# Editing a nanobody against the flagellar protein FliS

The target is the flagellar protein FliS from Planctomycetota.

Target sequence: MSQLGIYRKQSLSGGWTRIEMLVQIYDRAIASLDICCDALANGDNSLFSRHLIISQKAIVALHAGLKPEEDEVAYNVARLLHFVVVSIGEGRFADASRILKQLRSGFAAIIEEANQLEREGKIPAMASHDSYQSTA

Starting nanobody (VHH), numbered sequentially along the chain: QVQLVESGGGLVQPGGSLRLSCAASGSILIFNSVGWYRQAPGEQRESVASMKLNGDANYADSVKGRFTISRDNAKNTVALQMNSLKPEDTAVYYCHAGVSFRGIKGEYWGQGTQVTVSS

The two are predicted to dock like this:
Amino acid sequence: MSQLGIYRKQSLSGGWTRIEMLVQIYDRAIASLDICCDALANGDNSLFSRHLIISQKAIVALHAGLKPEEDEVAYNVARLLHFVVVSIGEGRFADASRILKQLRSGFAAIIEEANQLEREGKIPAMASHDSYQSTA
Amino acid sequence: QVQLVESGGGLVQPGGSLRLSCAASGSILIFNSVGWYRQAPGEQRESVASMKLNGDANYADSVKGRFTISRDNAKNTVALQMNSLKPEDTAVYYCHAGVSFRGIKGEYWGQGTQVTVSS
Repeated sequence: MSQLGIYRKQSLSGGWTRIEMLVQIYDRAIASLDICCDALANGDNSLFSRHLIISQKAIVALHAGLKPEEDEVAYNVARLLHFVVVSIGEGRFADASRILKQLRSGFAAIIEEANQLEREGKIPAMASHDSYQSTA
Repeated sequence: QVQLVESGGGLVQPGGSLRLSCAASGSILIFNSVGWYRQAPGEQRESVASMKLNGDANYADSVKGRFTISRDNAKNTVALQMNSLKPEDTAVYYCHAGVSFRGIKGEYWGQGTQVTVSS
């Protein structure tokens, strides 16, 4: 672990920890959902449509990063993200944003501890992959 | 850093009731367990009550039927309703939260609140 230069460690994952990346994706989704609320109130259909797509893409990314079958917290987060998607489909953007803010708050509270564990190699860095399998 | 702050301790007569509360500095939605431990002078800290993320509660045999754990995810609080208190319930009570998420494992403790049951 005592290696030359911080850049060698940072380049392994693009310089960001998984928890930092996770929180950034939550922030993107939240910001876009809040813009959706404002755009609807102002009748700005173009802004609404653009940020609806942005929020949905961010939520898909959050869901894709979970392994609910391996982790009780991941299972619960996946269930809550599904409820967020349903809420968006029903036009309840403030409810969706509130749930994302609660999840973001939880991960942000442990960000320093999670970052330390990842730097020490005690948790996996970026996406996992079976050593010999690939899919078409 | 997760911060847990207990309140509601105090002096109560046998047969009385107290409600402990624990406020968390962040959302408790990502903790797979929350709960209460207690430690009497000269004894080891012991689990009193715990609640899993799915809502399943577990209690020490000595408190079953008298204590009830609850959580409020919206307010980020965990509570322990303690009824029919006995002198042997006298201890410092600690709020506890555990996380286990994709290799992250952590335990977080409050500073403790004194509960004294005496006549």

All structures and binding outcomes here are computational predictions, and none comes from an experiment.

## Trial 1: N32H

N32, in the binder's CDR1, only grazes target E72 and V73. With histidine there, computed binding is essentially unchanged, so the starting design remains the parent, the design on which edits are made. H32 grazes the same residues, which suggests that neither side chain contributes much here.

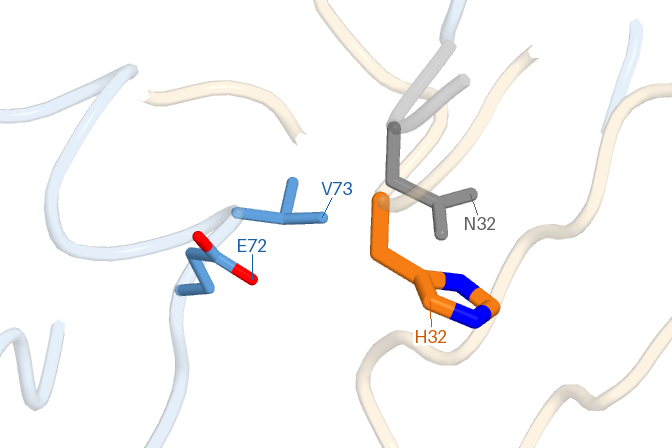
N32H beside target E72 and V73, with the old side chain in gray, the new one in orange and target residues in blue. These views use one predicted model apiece and draw its polar contacts as dashes; the text counts only contacts that most of the models share.

## Trial 2: I30Y+F101W

Binder I30 in CDR1 rests on target G106, F107 and I110, while F101 in CDR3 sits against target L66, V73, A74 and F107. The variant is predicted to bind more weakly than the parent and is dropped. It has no reliable modelled pose. The larger rings may overfill these hydrophobic sites, though either edit could be responsible.

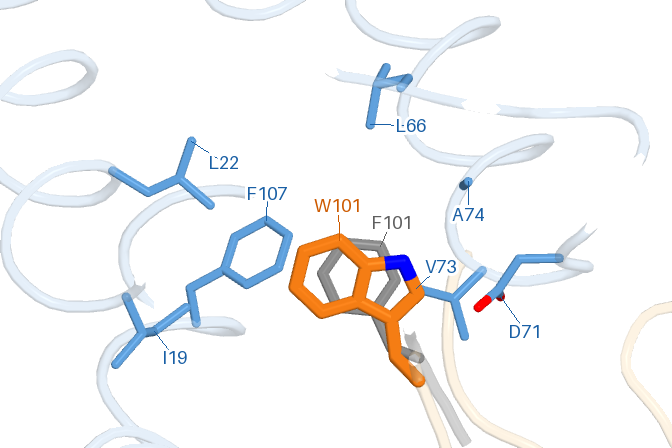
F101W among target I19, L22, L66, V73, A74 and F107.

## Trial 3: F31P+N32S

In CDR1, F31 has no lasting contact with the target, and N32 lightly touches target E72 and V73. Computed binding goes down, and the parent stays. The variant cannot be placed with confidence, so contacts offer no explanation. Proline restricts the backbone and might distort the loop next to binder I30.

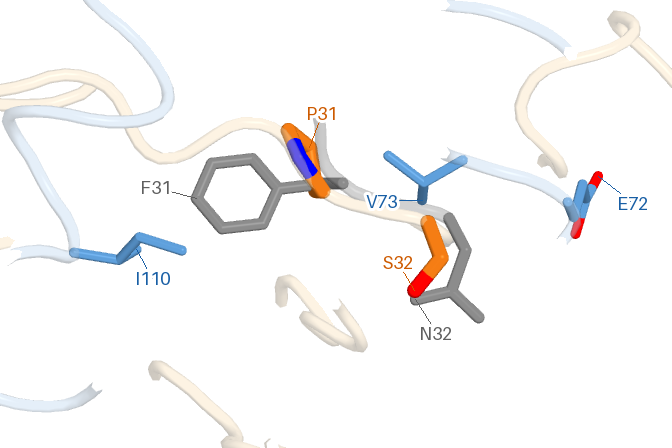
F31P+N32S overlaid on the parent's pose, near target E72, V73 and I110.

## Trial 4: I30V+N32M

Binder I30 lies against target G106, F107 and I110, and binder N32 skims target E72 and V73. Predicted binding is weaker, so neither edit is kept. No dependable pose emerges. Valine is one carbon smaller than isoleucine and may cover the target helix less well, but the methionine could also contribute.

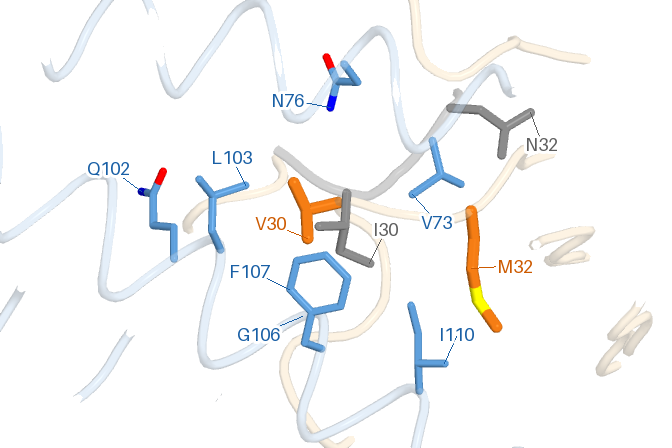
I30V+N32M with target V73, N76, G106, F107 and I110.

## Trial 5: I30L+F101L

Binder I30 and F101 both touch target F107 and the nonpolar residues around it. With leucine at both positions, computed binding falls and the parent is retained. The variant's placement is uncertain. Since leucine is also hydrophobic, shape probably matters at one or both sites.

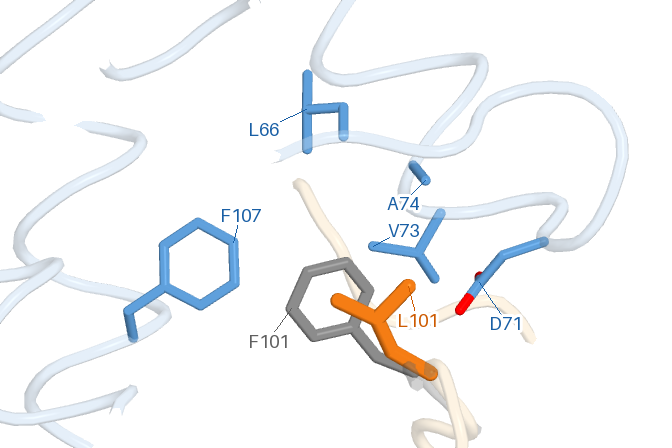
F101L superimposed on the parent's pose, with target L66, V73, A74 and F107.

## Trial 6: K52H+V99Q

K52 in CDR2 just reaches target E72, and V99 in CDR3 leans on target I110. This pair is predicted to bind more weakly and is set aside. Its new contacts cannot be read reliably. A polar amide may be a poor partner for target I110, and histidine gives up most of lysine's positive charge near the glutamate.

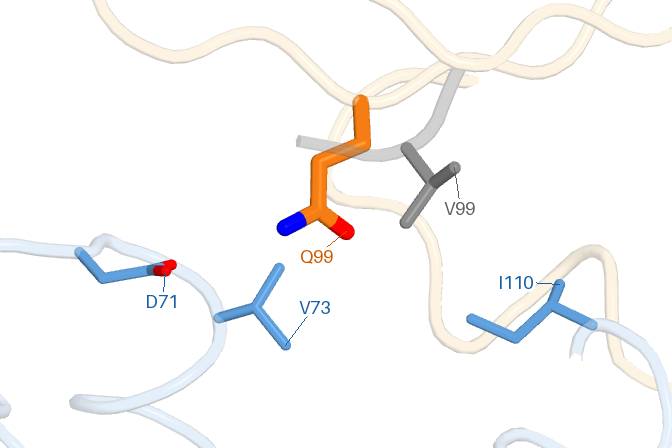
V99Q laid over the parent's pose, with target D71, V73 and I110.

## Trial 7: F101L+Y108S

Binder F101 occupies the hydrophobic patch around target V73 and F107, while Y108, also in CDR3, lies against target E113 and hydrogen-bonds to it. Computed binding drops, leaving the parent in place. The model finds no convincing arrangement for the complex. Both edits remove an aromatic ring, so lost packing is a plausible cause, and serine is probably too short for the tyrosine's hydrogen bond.

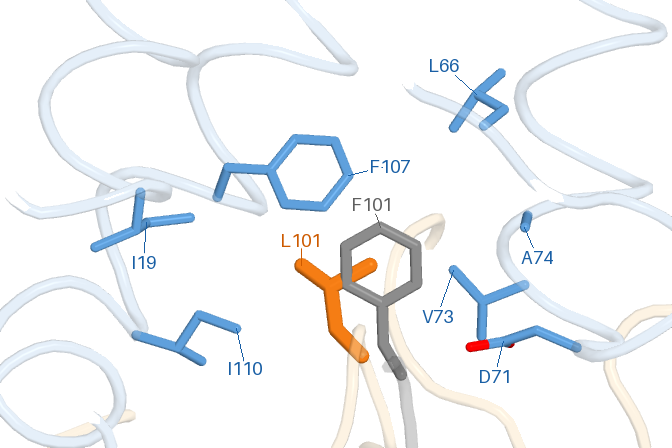
F101L placed on the parent's pose, among target L66, V73, A74, F107 and I110.

## Trial 8: L53K+G103A

L53 in CDR2 lies across target E72, V73 and N76, and G103 in CDR3 brushes target L117 and I123. The variant is expected to bind more weakly and is discarded. Its pose is unresolved. Lysine may cover target V73 less well than leucine, or the CDR3 loop may need glycine's backbone freedom.

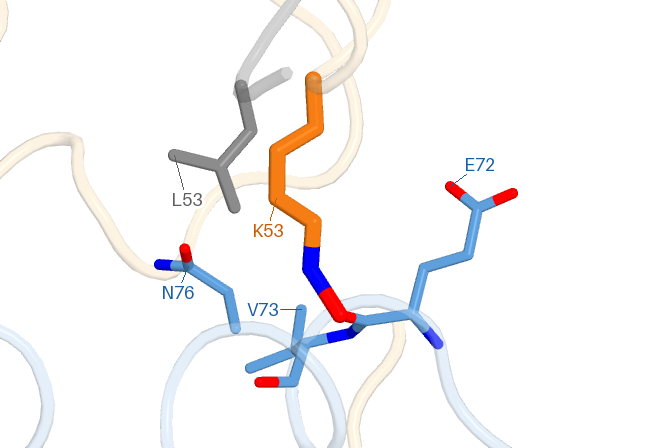
L53K next to target E72, V73 and N76.

## Trial 9: S100K+F101S

In CDR3, S100 makes glancing contact with target D71 and V73, while F101 nestles against target L66, V73, A74 and F107. Modelled binding weakens, and the parent carries on. There is no trustworthy pose to inspect. A small polar serine would probably leave the hydrophobic patch uncovered, although the lysine's effect cannot be separated out.

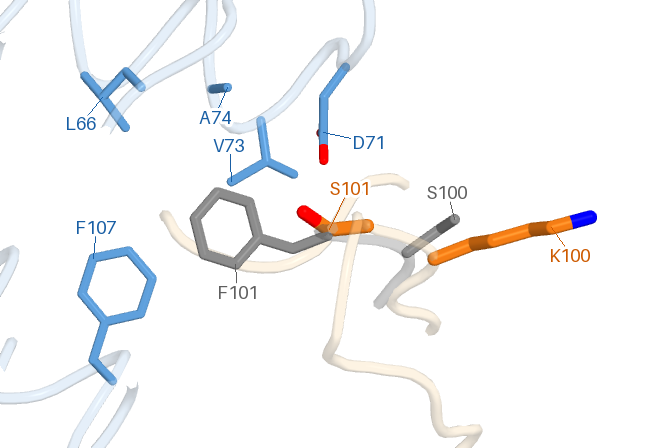
S100K+F101S overlaid on the parent's pose, with target L66, D71, V73, A74 and F107.

## Trial 10: L29G

L29 in CDR1 contacts target L80, Q102 and L103. Computed binding goes down, so the leucine stays. The variant has no well-defined pose, but here the loss belongs to a single edit. Glycine removes the side chain and makes the backbone more flexible, and either effect could unsettle CDR1.

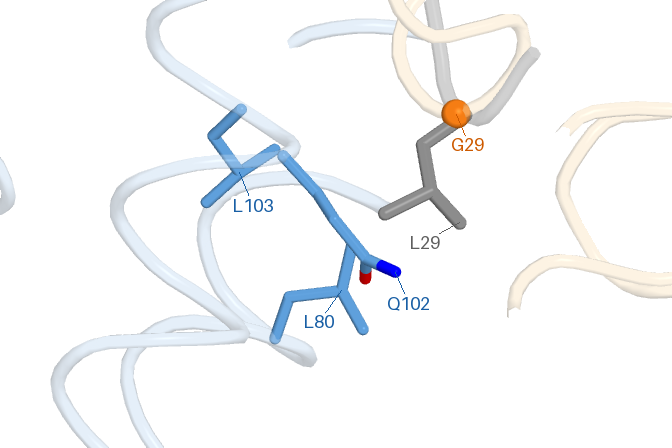
L29G with target L80, Q102 and L103.

## Trial 11: I30R+N54R

Binder I30 covers target G106, F107 and I110, and N54 in CDR2 has only marginal contact with target E72. The prediction is weaker binding, and both edits are left behind. The model cannot place this variant reliably. Burying arginine's charge on the nonpolar surface under binder position 30 is a likely cost, which leaves the effect of N54R unknown.

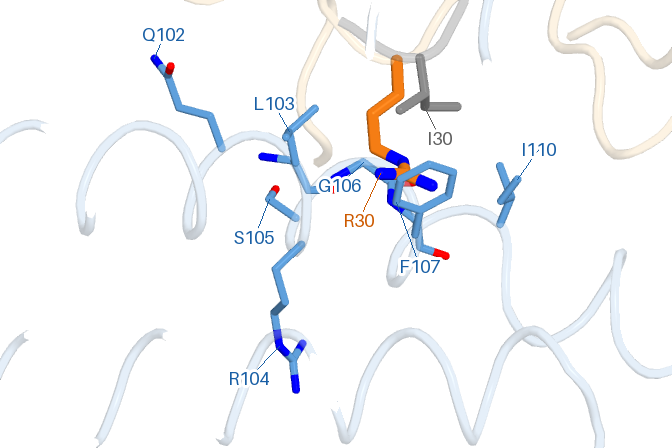
I30R superimposed on the parent's pose, with target L103, G106, F107 and I110.

## Trial 12: F101M+G103L

Binder F101 sits against target L66, V73, A74 and F107, and binder G103 passes close to target L117 and I123. Computed binding declines, so the parent is unchanged. The bound geometry is uncertain. Flexible methionine may be a poor substitute for a flat ring, or leucine may crowd the loop.

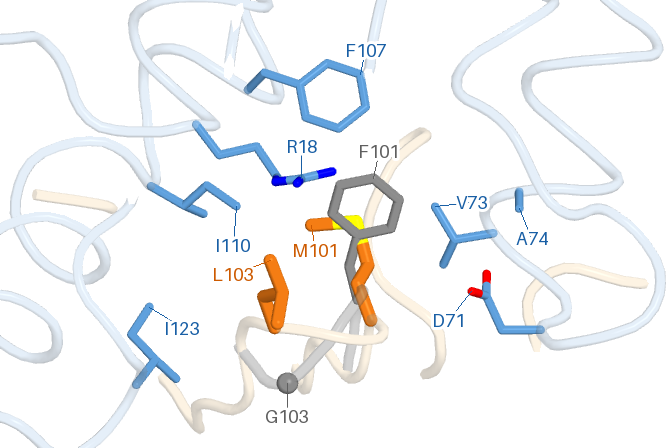
F101M+G103L with target R18, V73, A74, F107 and I123.

## Trial 13: F31L+K52R

Binder F31 makes no persistent target contact, and binder K52 only grazes target E72. This variant is predicted to bind far more tightly and becomes the parent, carrying both edits forward.

R52 now forms a salt bridge with target E72, while L31 still has no stable partner on the target. Arginine keeps the positive charge but reaches farther, and its flat guanidinium group pairs well with a carboxylate. That bridge is the likeliest explanation, but neither edit is tried alone, and F31L could help indirectly through the shape of CDR1.

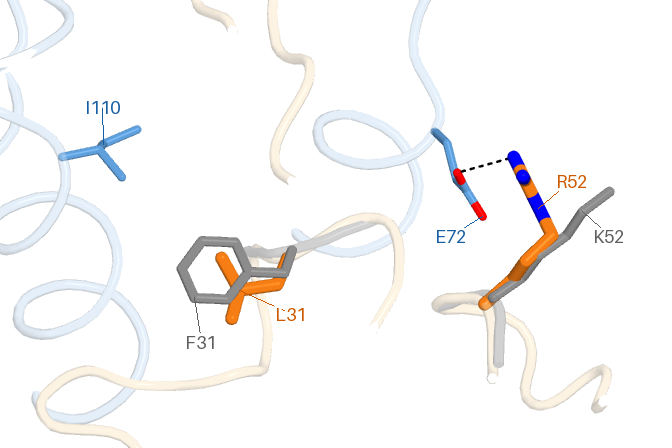
F31L+K52R with target E72 and I110.

## Trial 14: S100G

Binder S100 lightly touches target D71 and V73. Against the new parent, computed binding goes down, and serine is kept. G100 makes the same faint contacts, but neighbouring binder V99 loses its packing against target I110. Glycine may loosen CDR3, which would let a residue with little direct contact matter by positioning its neighbour.

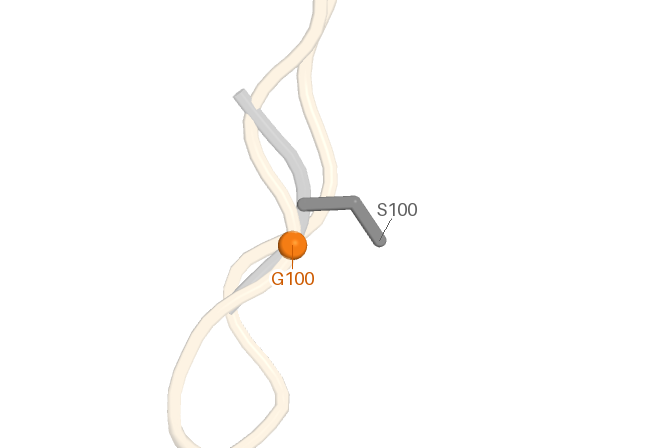
S100G, with no target residue near enough to be drawn.

## Trial 15: I30L+G103V

In this parent, binder I30 contacts target V73, G106, F107 and I110, and binder G103 skims target L117 and I123. The pair is predicted to bind more weakly and is not adopted.

L30 loses target I110 while keeping the other contacts, and V103 has no consistent target contact. The backbone hydrogen bond from binder S27 to target S105 also disappears. Leucine branches farther from the backbone than isoleucine and may shift CDR1 on the helix, though valine could also strain CDR3.

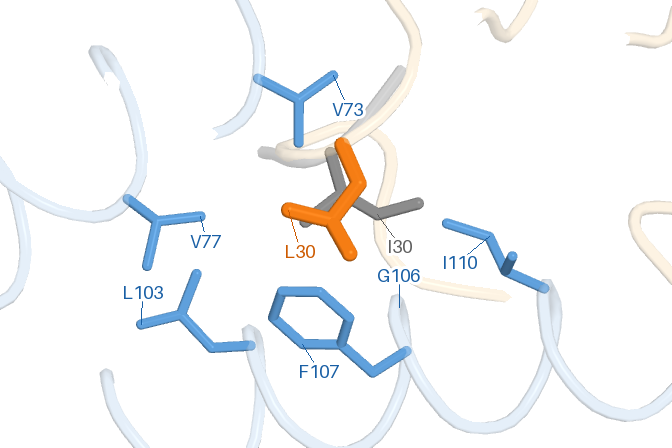
I30L among target V73, V77, L103, G106, F107 and I110.

## Trial 16: I104V

I104 in CDR3 rests against target I19, A114 and L117. Computed binding stays about level, and the parent keeps isoleucine. V104 still meets target A114 and L117 but no longer reaches I19, suggesting that this contact adds little.

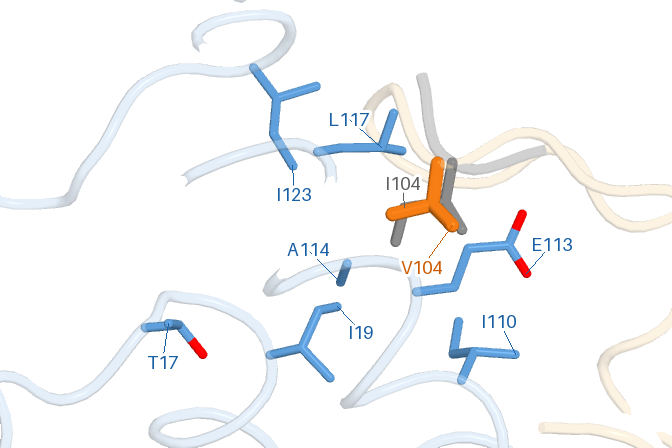
I104V with target I19, I110, A114, L117 and I123.

## Trial 17: R102D

R102 in CDR3 makes only slight contact with target K67, D71 and I123, and in the starting design it lies near the like-charged target R18. Computed binding goes up, and R102D joins the parent.

D102 forms a salt bridge with target R18 and a backbone hydrogen bond to target D71. Reversing the charge probably turns a repulsion into an attraction. Binder I104 loses its contact with target I19, which fits the earlier sign that this contact is dispensable.

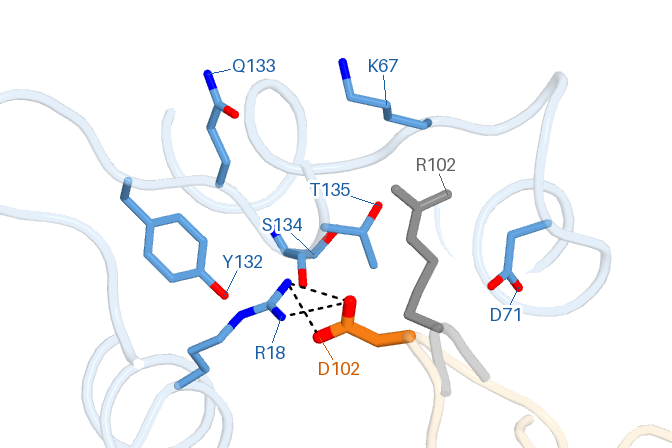
R102D with target R18, K67 and D71.

## Trial 18: G98K+G106L

Neither G98 nor G106, both in the binder's CDR3, has a sustained contact with the target. The variant is predicted to bind more tightly, and both edits are kept.

L106 lies against target E113 and L117, whereas K98 finds no regular target partner. Elsewhere, binder Q1 gains contact with target E113, and binder I104 trades target I110 for I123. Binder L29 loses target L80, and binder N32 loses a hydrogen bond it makes to target E72 in the parent. The leucine's added nonpolar surface plausibly outweighs these losses, but an indirect contribution from K98 cannot be excluded.

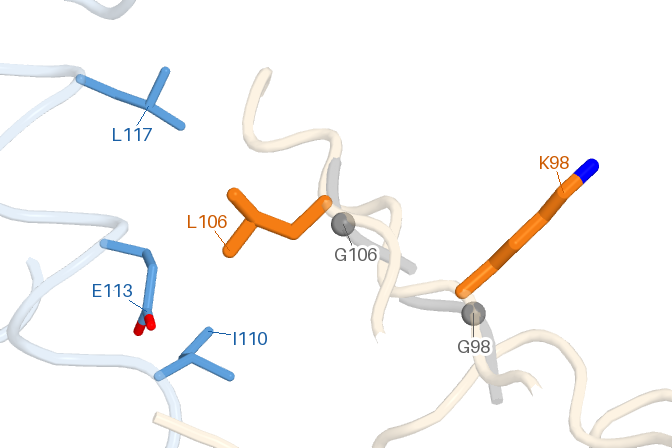
G98K+G106L with target I110, E113 and L117.

## The final design

The best design overall carries F31L+K52R+G98K+R102D+G106L. It is predicted to bind far more tightly than the starting nanobody, and its interface is modelled with confidence.

Final sequence: QVQLVESGGGLVQPGGSLRLSCAASGSILILNSVGWYRQAPGEQRESVASMRLNGDANYADSVKGRFTISRDNAKNTVALQMNSLKPEDTAVYYCHAKVSFDGIKLEYWGQGTQVTVSS

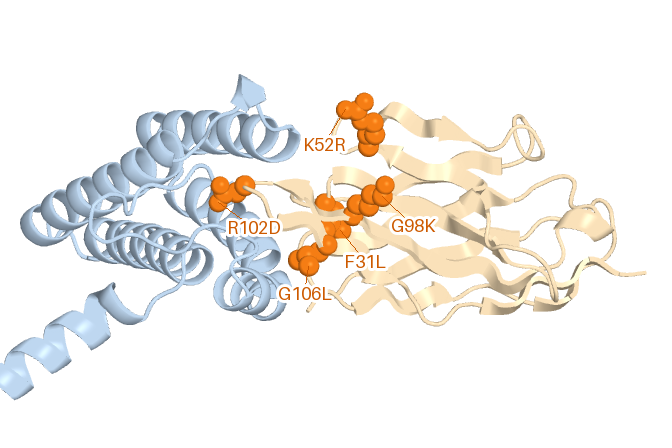
The whole final complex, with the target in pale blue, the binder in pale orange and the side chains that differ from the start as orange spheres.

## What this target wants from a binder

The predictions favor a closely fitted hydrophobic centre over target V73, G106, F107 and I110, supplied by binder I30, V99 and F101. Every variant that changes one of these has weaker computed binding, although each also carries a second edit. Beside them, binder L29 rests on target Q102, and binder L53 covers target E72, V73 and N76.

Around that centre, the predictions favor complementary charges: arginine at binder 52 facing target E72, and aspartate at binder 102 facing target R18. The aspartate has the cleaner evidence because it is tried alone. The best design also has aliphatic side chains at binder 104 and 106 against target L117, and valine does about as well as isoleucine at 104 where tested. It keeps hydrogen bonds from binder S27 to target Q102 and S105, and from binder Y108 to target E113.

The predictions argue most directly against glycine at binder 29 or 100 and against arginine at 102. With less certainty, because those edits come in pairs, they also favor leaving binder G103 alone and avoiding polar, charged or differently shaped side chains in the hydrophobic centre.